# Reading a minibinder's interface with EngB

A phenylalanine on a loop stands out among the many polar and positively charged residues of this site on EngB, a probable GTP-binding protein from Alphaproteobacteria. Facing it is a helical minibinder of 94 residues.

Target sequence: MSAPSAEALEAGRVLFSGPCSFVKSVVALGDLPPADRPEICVAGRSNVGKSSLLNALTGRRALARTSTTPGRTQALNYFDLGGALYLVDLPGYGFAKAPKKLVAEWQALMRGYLSGRAALRRACLLIDSRHGPKPVDEEIMALLDKAAVSFQIVLTKADKPASAALERVREATLAAAARHPAAHPELLVTSARTGHGIAEMRAAIAALIDPA

Starting binder sequence: SKDGLTEKELNEIAKKQLKVFKKSLKKAKKKKGKLSKYELEVFLYQFAFDLHELLQERVDEIEDAEEAISPLAEKIYQQFLKEAEKLLDIYLEQ

Co-folded model of the target and the binder:
Amino acid sequence: MSAPSAEALEAGRVLFSGPCSFVKSVVALGDLPPADRPEICVAGRSNVGKSSLLNALTGRRALARTSTTPGRTQALNYFDLGGALYLVDLPGYGFAKAPKKLVAEWQALMRGYLSGRAALRRACLLIDSRHGPKPVDEEIMALLDKAAVSFQIVLTKADKPASAALERVREATLAAAARHPAAHPELLVTSARTGHGIAEMRAAIAALIDPA
Amino acid sequence: SKDGLTEKELNEIAKKQLKVFKKSLKKAKKKKGKLSKYELEVFLYQFAFDLHELLQERVDEIEDAEEAISPLAEKIYQQFLKEAEKLLDIYLEQ
């Protein structure tokens, strides 16, 4: 795994140090904002640490917990990074026994968004480094393959497992990702608590605005 | 370690969530009239999901959070469910 260049790290720093503002919550595809800039979305199982990671990336307190309409767990939450990029927080999946109709609504919204959103450059698929991918994560990877959406796996909470356990999860996760055509070949390894990997993730995202 | 401050923080998160749940239920009743049993189940699920994530995030932020902290967070979550279900029962009797 190669380290990003100093230029890539700086681009990431500049992108994420600029303005970051909430745009809207979207529960229907007809309400998506104009596709006038690149987008990156962030997906993951409930409790994977998605809100903490988004807060660490953006430097904004409680970005994902910002007081918005209750029930936005089914909404796409759009954030604007300095007019250059939409950062799209997808609904968490895999939490306990959800009502069947709610699951169907989530699946329909996700399929429509992933397959129809031309501005989407990459999905960041968050996976808990303590466990690695679960069956539901594999379902999401298959969905991303079918939609032809490039995705990059981001291991979260990397401060929690011991070094040897982390390496085993990293290797197993790479092997799982290799079976998916849409998977980016490199993982990101992050801890929102310690800040590990955050600069690298910022760099990876910034590179998608102006692909060289 | 565990000295009561962590429990206080987790309980405050759950109390705030219950308060928002109460307000949102009243607002939905005013706007729509009567919510169906299914709509109430979805309503409860959404707030329960958000609370569970908030509690788990706090637990994950604690470097030395041991097995004891995770069961405490789960207990507080279950107490929220009990209280929220009572509110739904009162709603349905009206």

All structures and binding outcomes here are computed, not measured. Mutations are always in the binder, and each mutant is built from and compared with the running best, initially the starting design.

## 1. Y38H + A48V

Where does Y38H + A48V land relative to the running best?

Below it in predicted binding, so the starting design stays. On the binder's second helix, Y38 rests against target P99 and K101 and hydrogen-bonds to the backbone of L102, while A48 only grazes target F95. The mutant cannot be placed reliably, so its contacts cannot show which mutation is responsible.

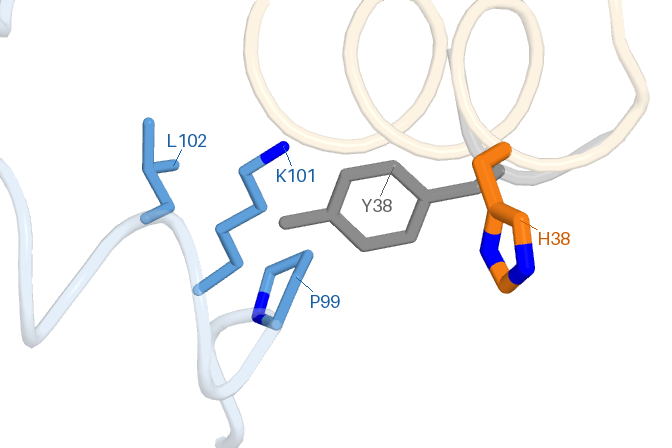
Y38H overlaid on the earlier design's pose near target P99, K101 and L102, with the old side chain gray, the new one orange and target residues blue. Throughout, dashed lines are the polar contacts of just the one model drawn; the text goes by what most predictions agree on, which may be fewer bonds.

## 2. E57R + E61R

Should E57R + E61R bind worse than the running best?

Yes, far worse by prediction, and it is dropped. On the second helix, E57 hydrogen-bonds to target S51 and forms a salt bridge with target R65, while E61 brushes target R193. No dependable arrangement emerges for the mutant, but repulsion between the new arginines and the target's is a plausible cause.

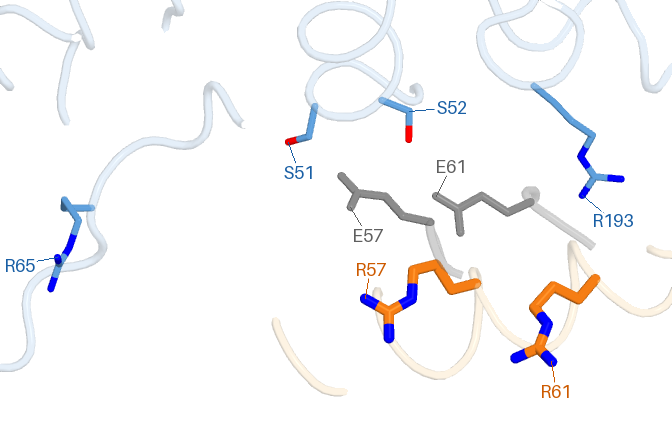
E57R + E61R with target S51, S52, R65 and R193.

## 3. Y38E + Q78E

Does Y38E + Q78E raise, lower or preserve binding?

It roughly preserves predicted binding, and the running best is unchanged. E38 gives up the tyrosine's contacts with target P99, K101 and L102, and position 78, on the third helix, has no lasting contact in either form. The binder shifts: its Y45 leaves target F95 and A98, while its F49 reaches target Q74, A98 and L102. These gains may offset the losses, suggesting that Y38 is replaceable.

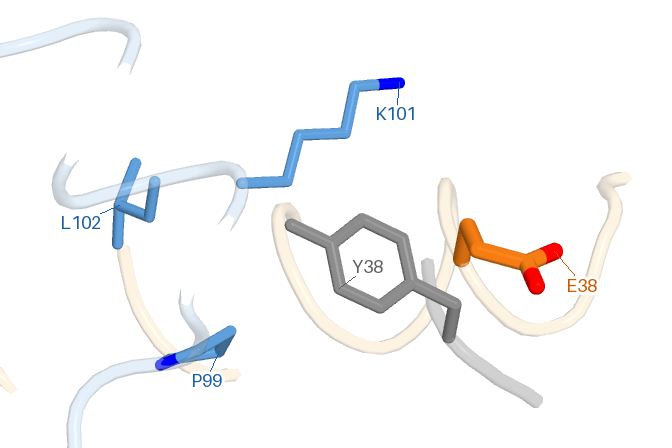
Y38E with target P99, K101 and L102.

## 4. D60L + E61D

Where does D60L + E61D stand against the running best?

Far below it in predicted binding, so it is discarded. Near the end of the second helix, D60 forms a salt bridge with target K157 and a backbone hydrogen bond to target K160, whereas E61 hardly reaches target R193. The mutant's placement is uncertain. Leucine cannot pair with lysine's charge, making D60L the likelier cause, though it is not tested alone.

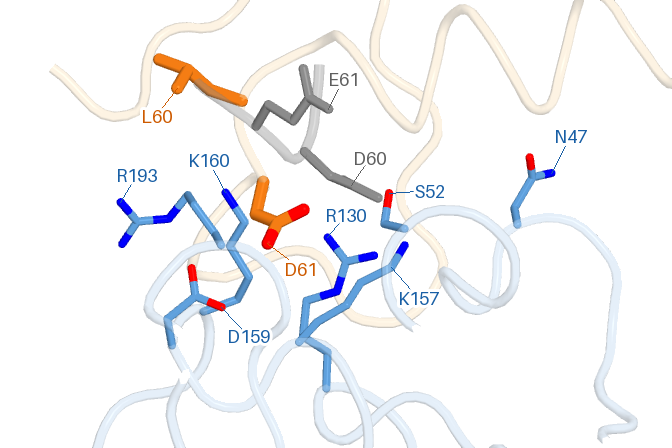
D60L + E61D overlaid on the earlier design's pose, near target residues including K157, K160 and R193.

## 5. Q46D + E63P

Is Q46D + E63P expected to bind worse than the running best?

No, it is predicted to bind better and becomes the running best. Q46, midway along the second helix, simply lies against target G71. D46 hydrogen-bonds to that residue's backbone and to target T73, and forms a salt bridge with target R72, which binder D50 now also engages. In the binder loop after this helix, P63 gives up the glutamate's salt bridge with target R193. The new polar network probably outweighs that loss, although the mutations are not separated.

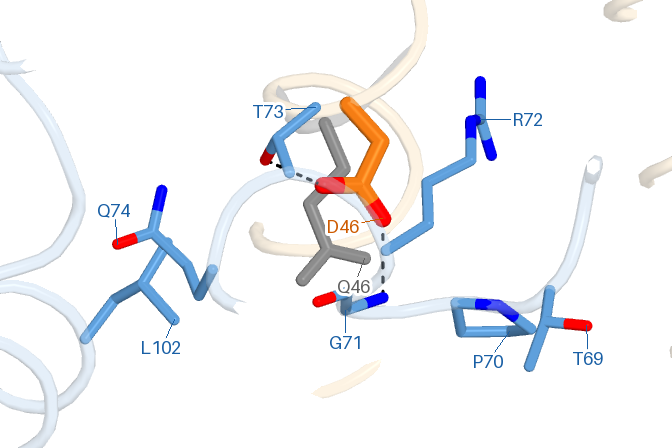
Q46D beside the target loop containing G71, R72 and T73.

## 6. Y45W + D46W

Will Y45W + D46W strengthen, weaken or preserve binding?

It weakens predicted binding greatly and is not kept. W45 retains the tyrosine's contacts with target F95, A98, P99 and L102 and adds Q74. W46 touches only target Q74, abandoning G71, R72 and T73, and binder D50 also loses its bridge to target R72. The damage seems to center on position 46, where a bulky ring replaces a compact acid.

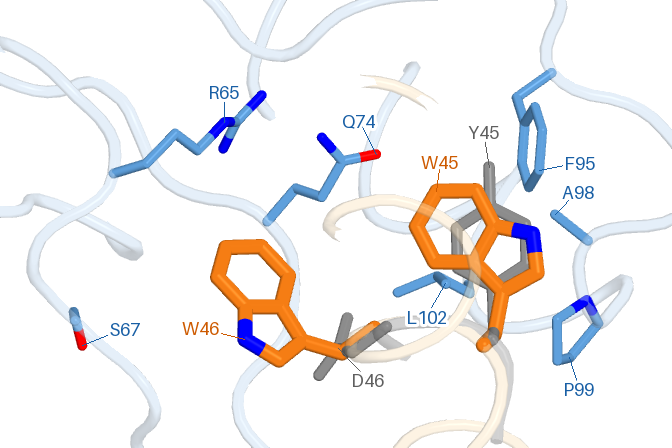
Y45W + D46W with target residues including Q74, F95, A98, P99 and L102.

## 7. V20L + A48N

Where does V20L + A48N fall relative to the running best?

Above it in predicted binding, so both mutations are carried forward. Position 20, on the first helix, has no consistent target contact before or after, and position 48 lies against target F95 as either alanine or asparagine. Elsewhere contacts are lost, including binder F47 against target R72. The contacts do not explain this gain.

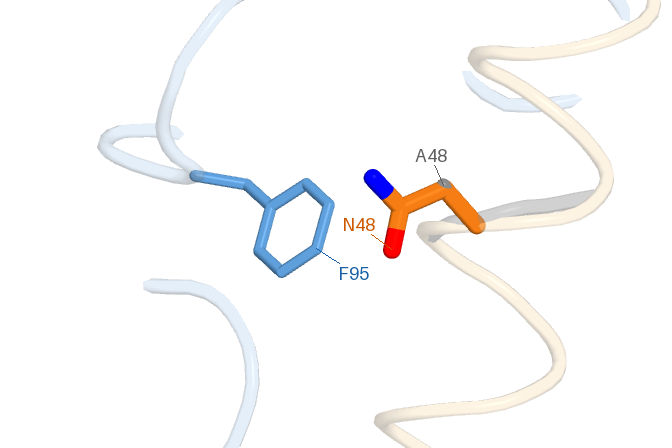
A48N beside target F95.

## 8. N48A + L72I

Should N48A + L72I bind less well than the running best?

Yes, the prediction is worse, so N48 and L72 stay. A48 still touches target F95, and position 72, on the third helix, has no stable target contact either way. Binder E53 loses a salt bridge with target R65, though binder F47 and Y77 regain target R72 and F95, respectively. Together with the previous mutant, this hints that asparagine suits position 48, but neither isolates it.

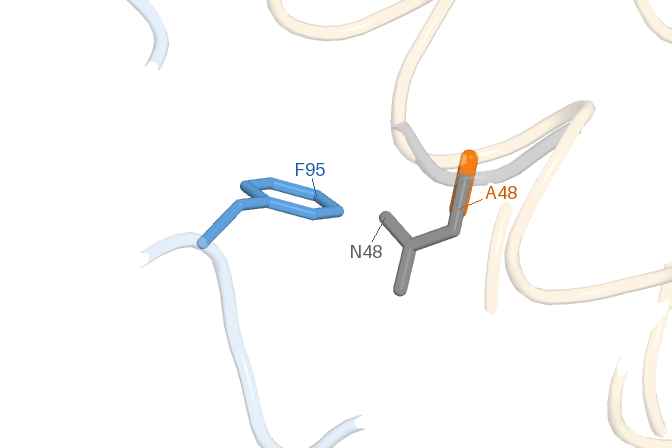
N48A beside target F95.

## 9. F49K + Q78K

Does F49K + Q78K raise, lower or preserve binding?

It leaves predicted binding about the same and is not adopted. F49, on the second helix, nestles among target S46, T73, G92 and F95. K49 keeps all but S46 and adds hydrogen bonds to target Q74 and the backbones of T73 and G92, while K78 remains unengaged. Binder D50 and E53 lose their salt bridges with target R65, which may cancel any benefit.

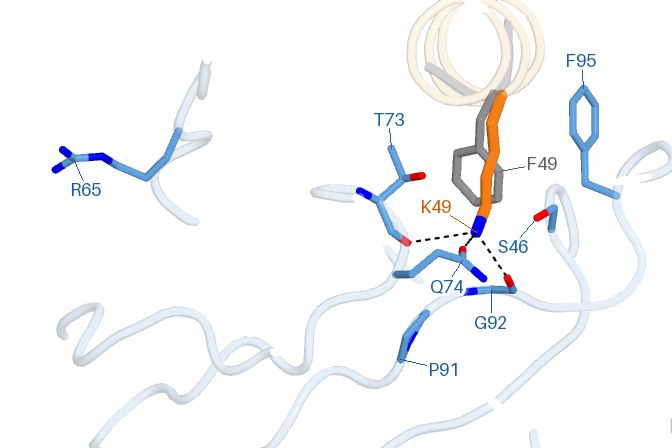
F49K among target residues including T73, Q74, G92 and F95.

## 10. F49V + D60S

Where does F49V + D60S land against the running best?

Below it in predicted binding, and it is set aside. The smaller V49 reaches target T73 and F95 but no longer S46 or G92. S60 keeps the backbone hydrogen bond to target K160, which needs no particular side chain, but loses the packing and salt bridge with target K157. Either loss could matter, and a new bridge from binder E66 to target K160 apparently does not compensate.

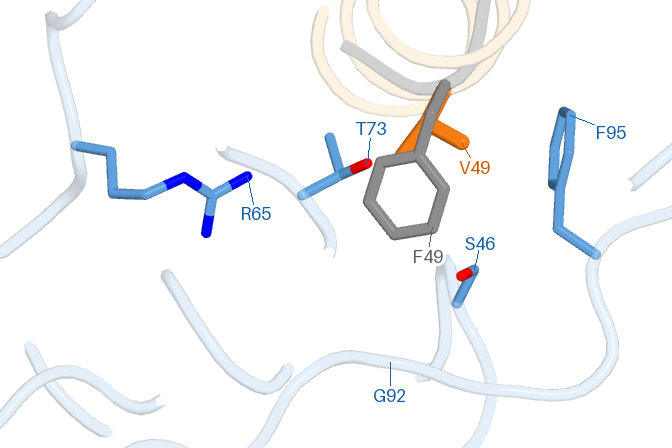
F49V with target S46, R65, T73, G92 and F95.

## 11. N48I + Q56Y

Is N48I + Q56Y likely to bind worse than the running best?

Yes, it is predicted to bind far worse and is rejected. I48 lies against target F95 as asparagine does, while Y56, farther along the second helix, only skims target N47, where glutamine fits closely. Binder D50 also loses its bridge to target R65. Polar amides may suit these positions better, but the modest contact changes do not fully explain so large a drop.

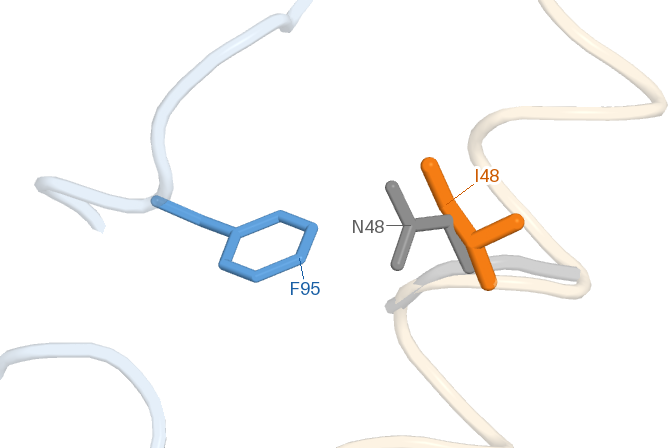
N48I beside target F95.

## 12. F43I + F49K

Will F43I + F49K strengthen, weaken or preserve binding?

It strengthens predicted binding and becomes the running best. I43, on the second helix, keeps the phenylalanine's contact with target P70. K49 again hydrogen-bonds to target Q74 and the backbones of T73 and G92, bonds a phenylalanine ring cannot make. Binder S24 and Y45 gain hydrogen bonds to the target backbone at T68 and F95, respectively. Unlike in mutant 9, the bridges to target R65 survive, so any advantage of lysine seems to depend on its surroundings.

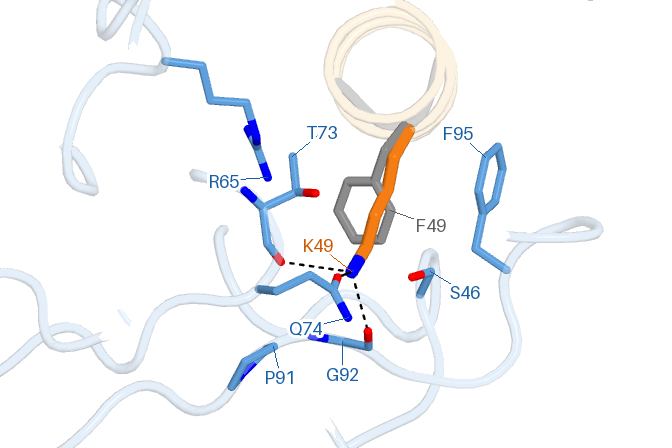
F49K with target residues including R65, T73, Q74 and G92.

## 13. S24H + K49Q

Where does S24H + K49Q sit relative to the running best?

Below it in predicted binding, so S24 and K49 remain. On the first helix, H24 touches target T68 but lacks serine's hydrogen bond to its backbone. Q49 hydrogen-bonds to target S46 and T73, replacing lysine's bonds to target Q74 and the T73 and G92 backbones. Both mutations give up bonds to the target's main chain, a plausible reason for the decline.

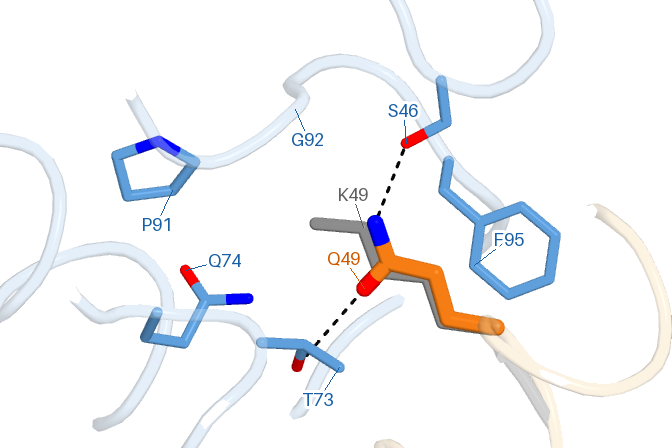
K49Q with target residues including S46, T73, Q74 and G92.

## 14. Y38Q + E53Q

Should Y38Q + E53Q bind worse than the running best?

Yes, its modelled binding is worse, and it is dropped. Q38 loses the tyrosine's hold on target P99, K101 and L102. On the same helix, Q53 exchanges a hydrogen bond to target S46 and a salt bridge with target R65 for glancing contacts, and binder E57 loses its own bridge to that arginine. Since mutant 3 tolerates losing Y38, the missing charge at 53 is the stronger suspect.

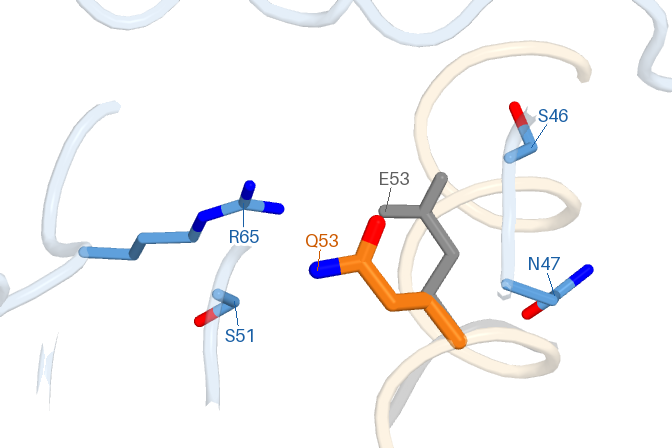
E53Q with target S46, N47, S51 and R65.

## 15. Y45R + N48H

Does Y45R + N48H raise, lower or preserve binding?

It lowers predicted binding sharply, and the running best stands. Y45 spreads across target F95, A98, P99 and L102 and hydrogen-bonds to the F95 backbone, while N48 also meets that phenylalanine. The mutant has no trustworthy placement. Arginine may suit this nonpolar patch poorly, especially with target lysines nearby, but histidine's share is unknown.

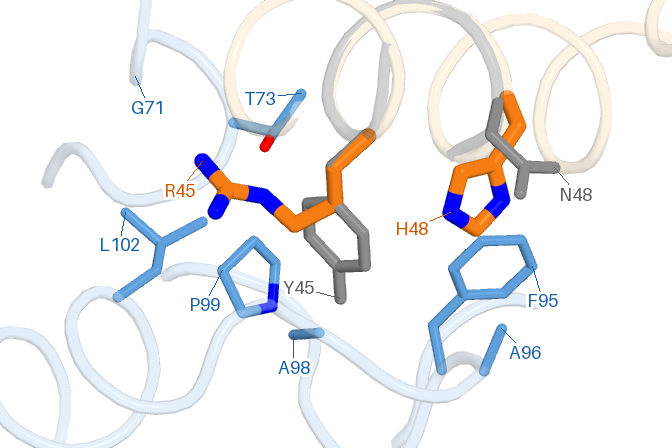
Y45R + N48H overlaid on the earlier design's pose, near target residues including F95, A98, P99 and L102.

## 16. V42I + D50Y

Where does V42I + D50Y land relative to the running best?

Below it in predicted binding, so neither mutation is kept. Position 42, on the second helix, switches from target P70 to P99 and L102. Y50 still leans on target R65 but cannot form aspartate's salt bridges with R65 and R72. Binder D46 also loses its bridge to target R72, suggesting that the disturbance spreads through the polar network.

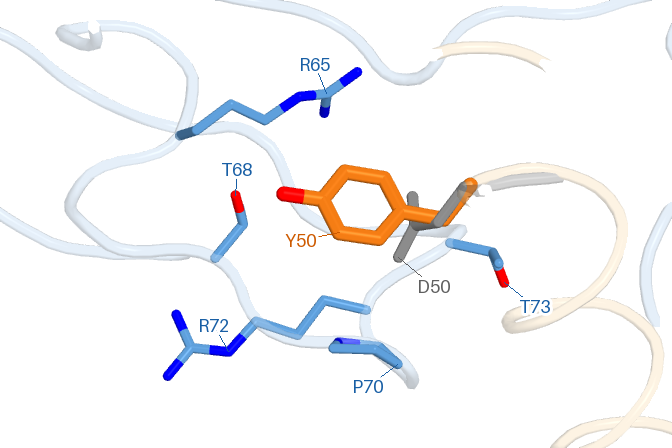
D50Y with target R65, T68, P70, R72 and T73.

## 17. K16S + D46L

Is K16S + D46L expected to bind worse than the running best?

Yes, it is predicted to bind worse and is discarded. S16, on the first helix, loses only a faint contact with target T66. L46 still lies against target G71, R72 and T73 and adds Q74, but makes none of aspartate's hydrogen bonds or its salt bridge. As with tryptophan, nonpolar contact here appears a poor substitute for polar bonding.

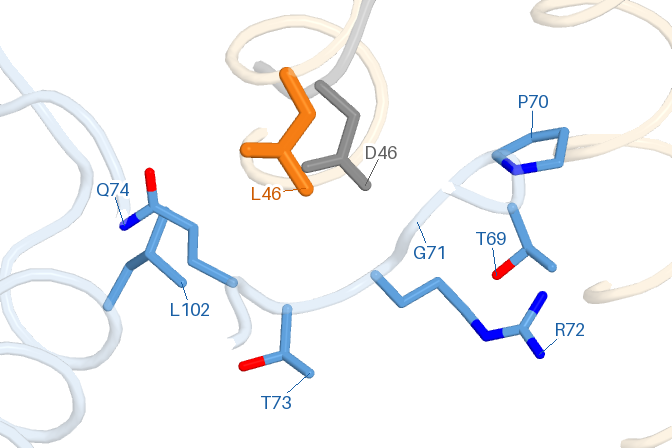
D46L beside the target loop containing G71, R72, T73 and Q74.

## What EngB wants from a binder

The overall best is mutant 12, which carries V20L + F43I + Q46D + A48N + F49K + E63P and is predicted to bind far better than the start, with a confidently modelled interface.

Final binder sequence: SKDGLTEKELNEIAKKQLKLFKKSLKKAKKKKGKLSKYELEVILYDFNKDLHELLQERVDEIPDAEEAISPLAEKIYQQFLKEAEKLLDIYLEQ

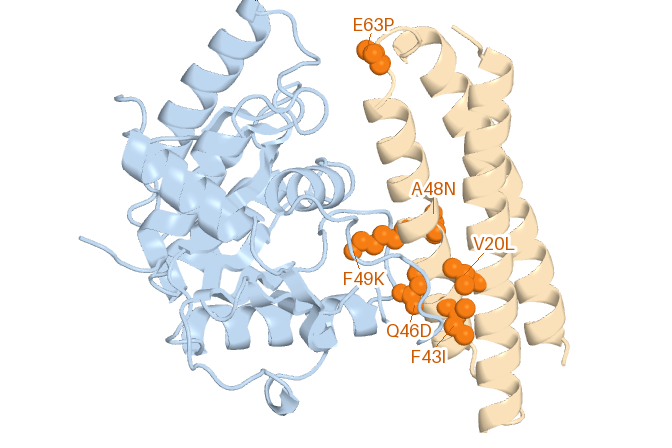
The whole final complex, with the target pale blue, the binder pale orange and side chains that differ from the start as orange spheres.

The predictions favor a second helix that offers acids to the target's basic residues: binder D46 and D50 toward target R72, binder D50, E53 and E57 toward target R65, and binder D60 toward target K157. They also favor hydrogen bonds to the target's loop backbones, from binder S24, D46 and, in the company of I43, K49. Around target F95, they favor an aromatic Y45 on the nonpolar patch and a small polar N48, with binder H52 and Q56 reaching target N47. Hydrophobic binder V42 and I43 cover target P70.

Because the mutations come in pairs, these preferences for individual positions are inferences. The predictions argue against neutralizing or reversing those acids, placing bulky nonpolar residues at 46, putting arginine at 45, shrinking 49 to valine, or trading the amides at 48 and 56 for more hydrophobic side chains.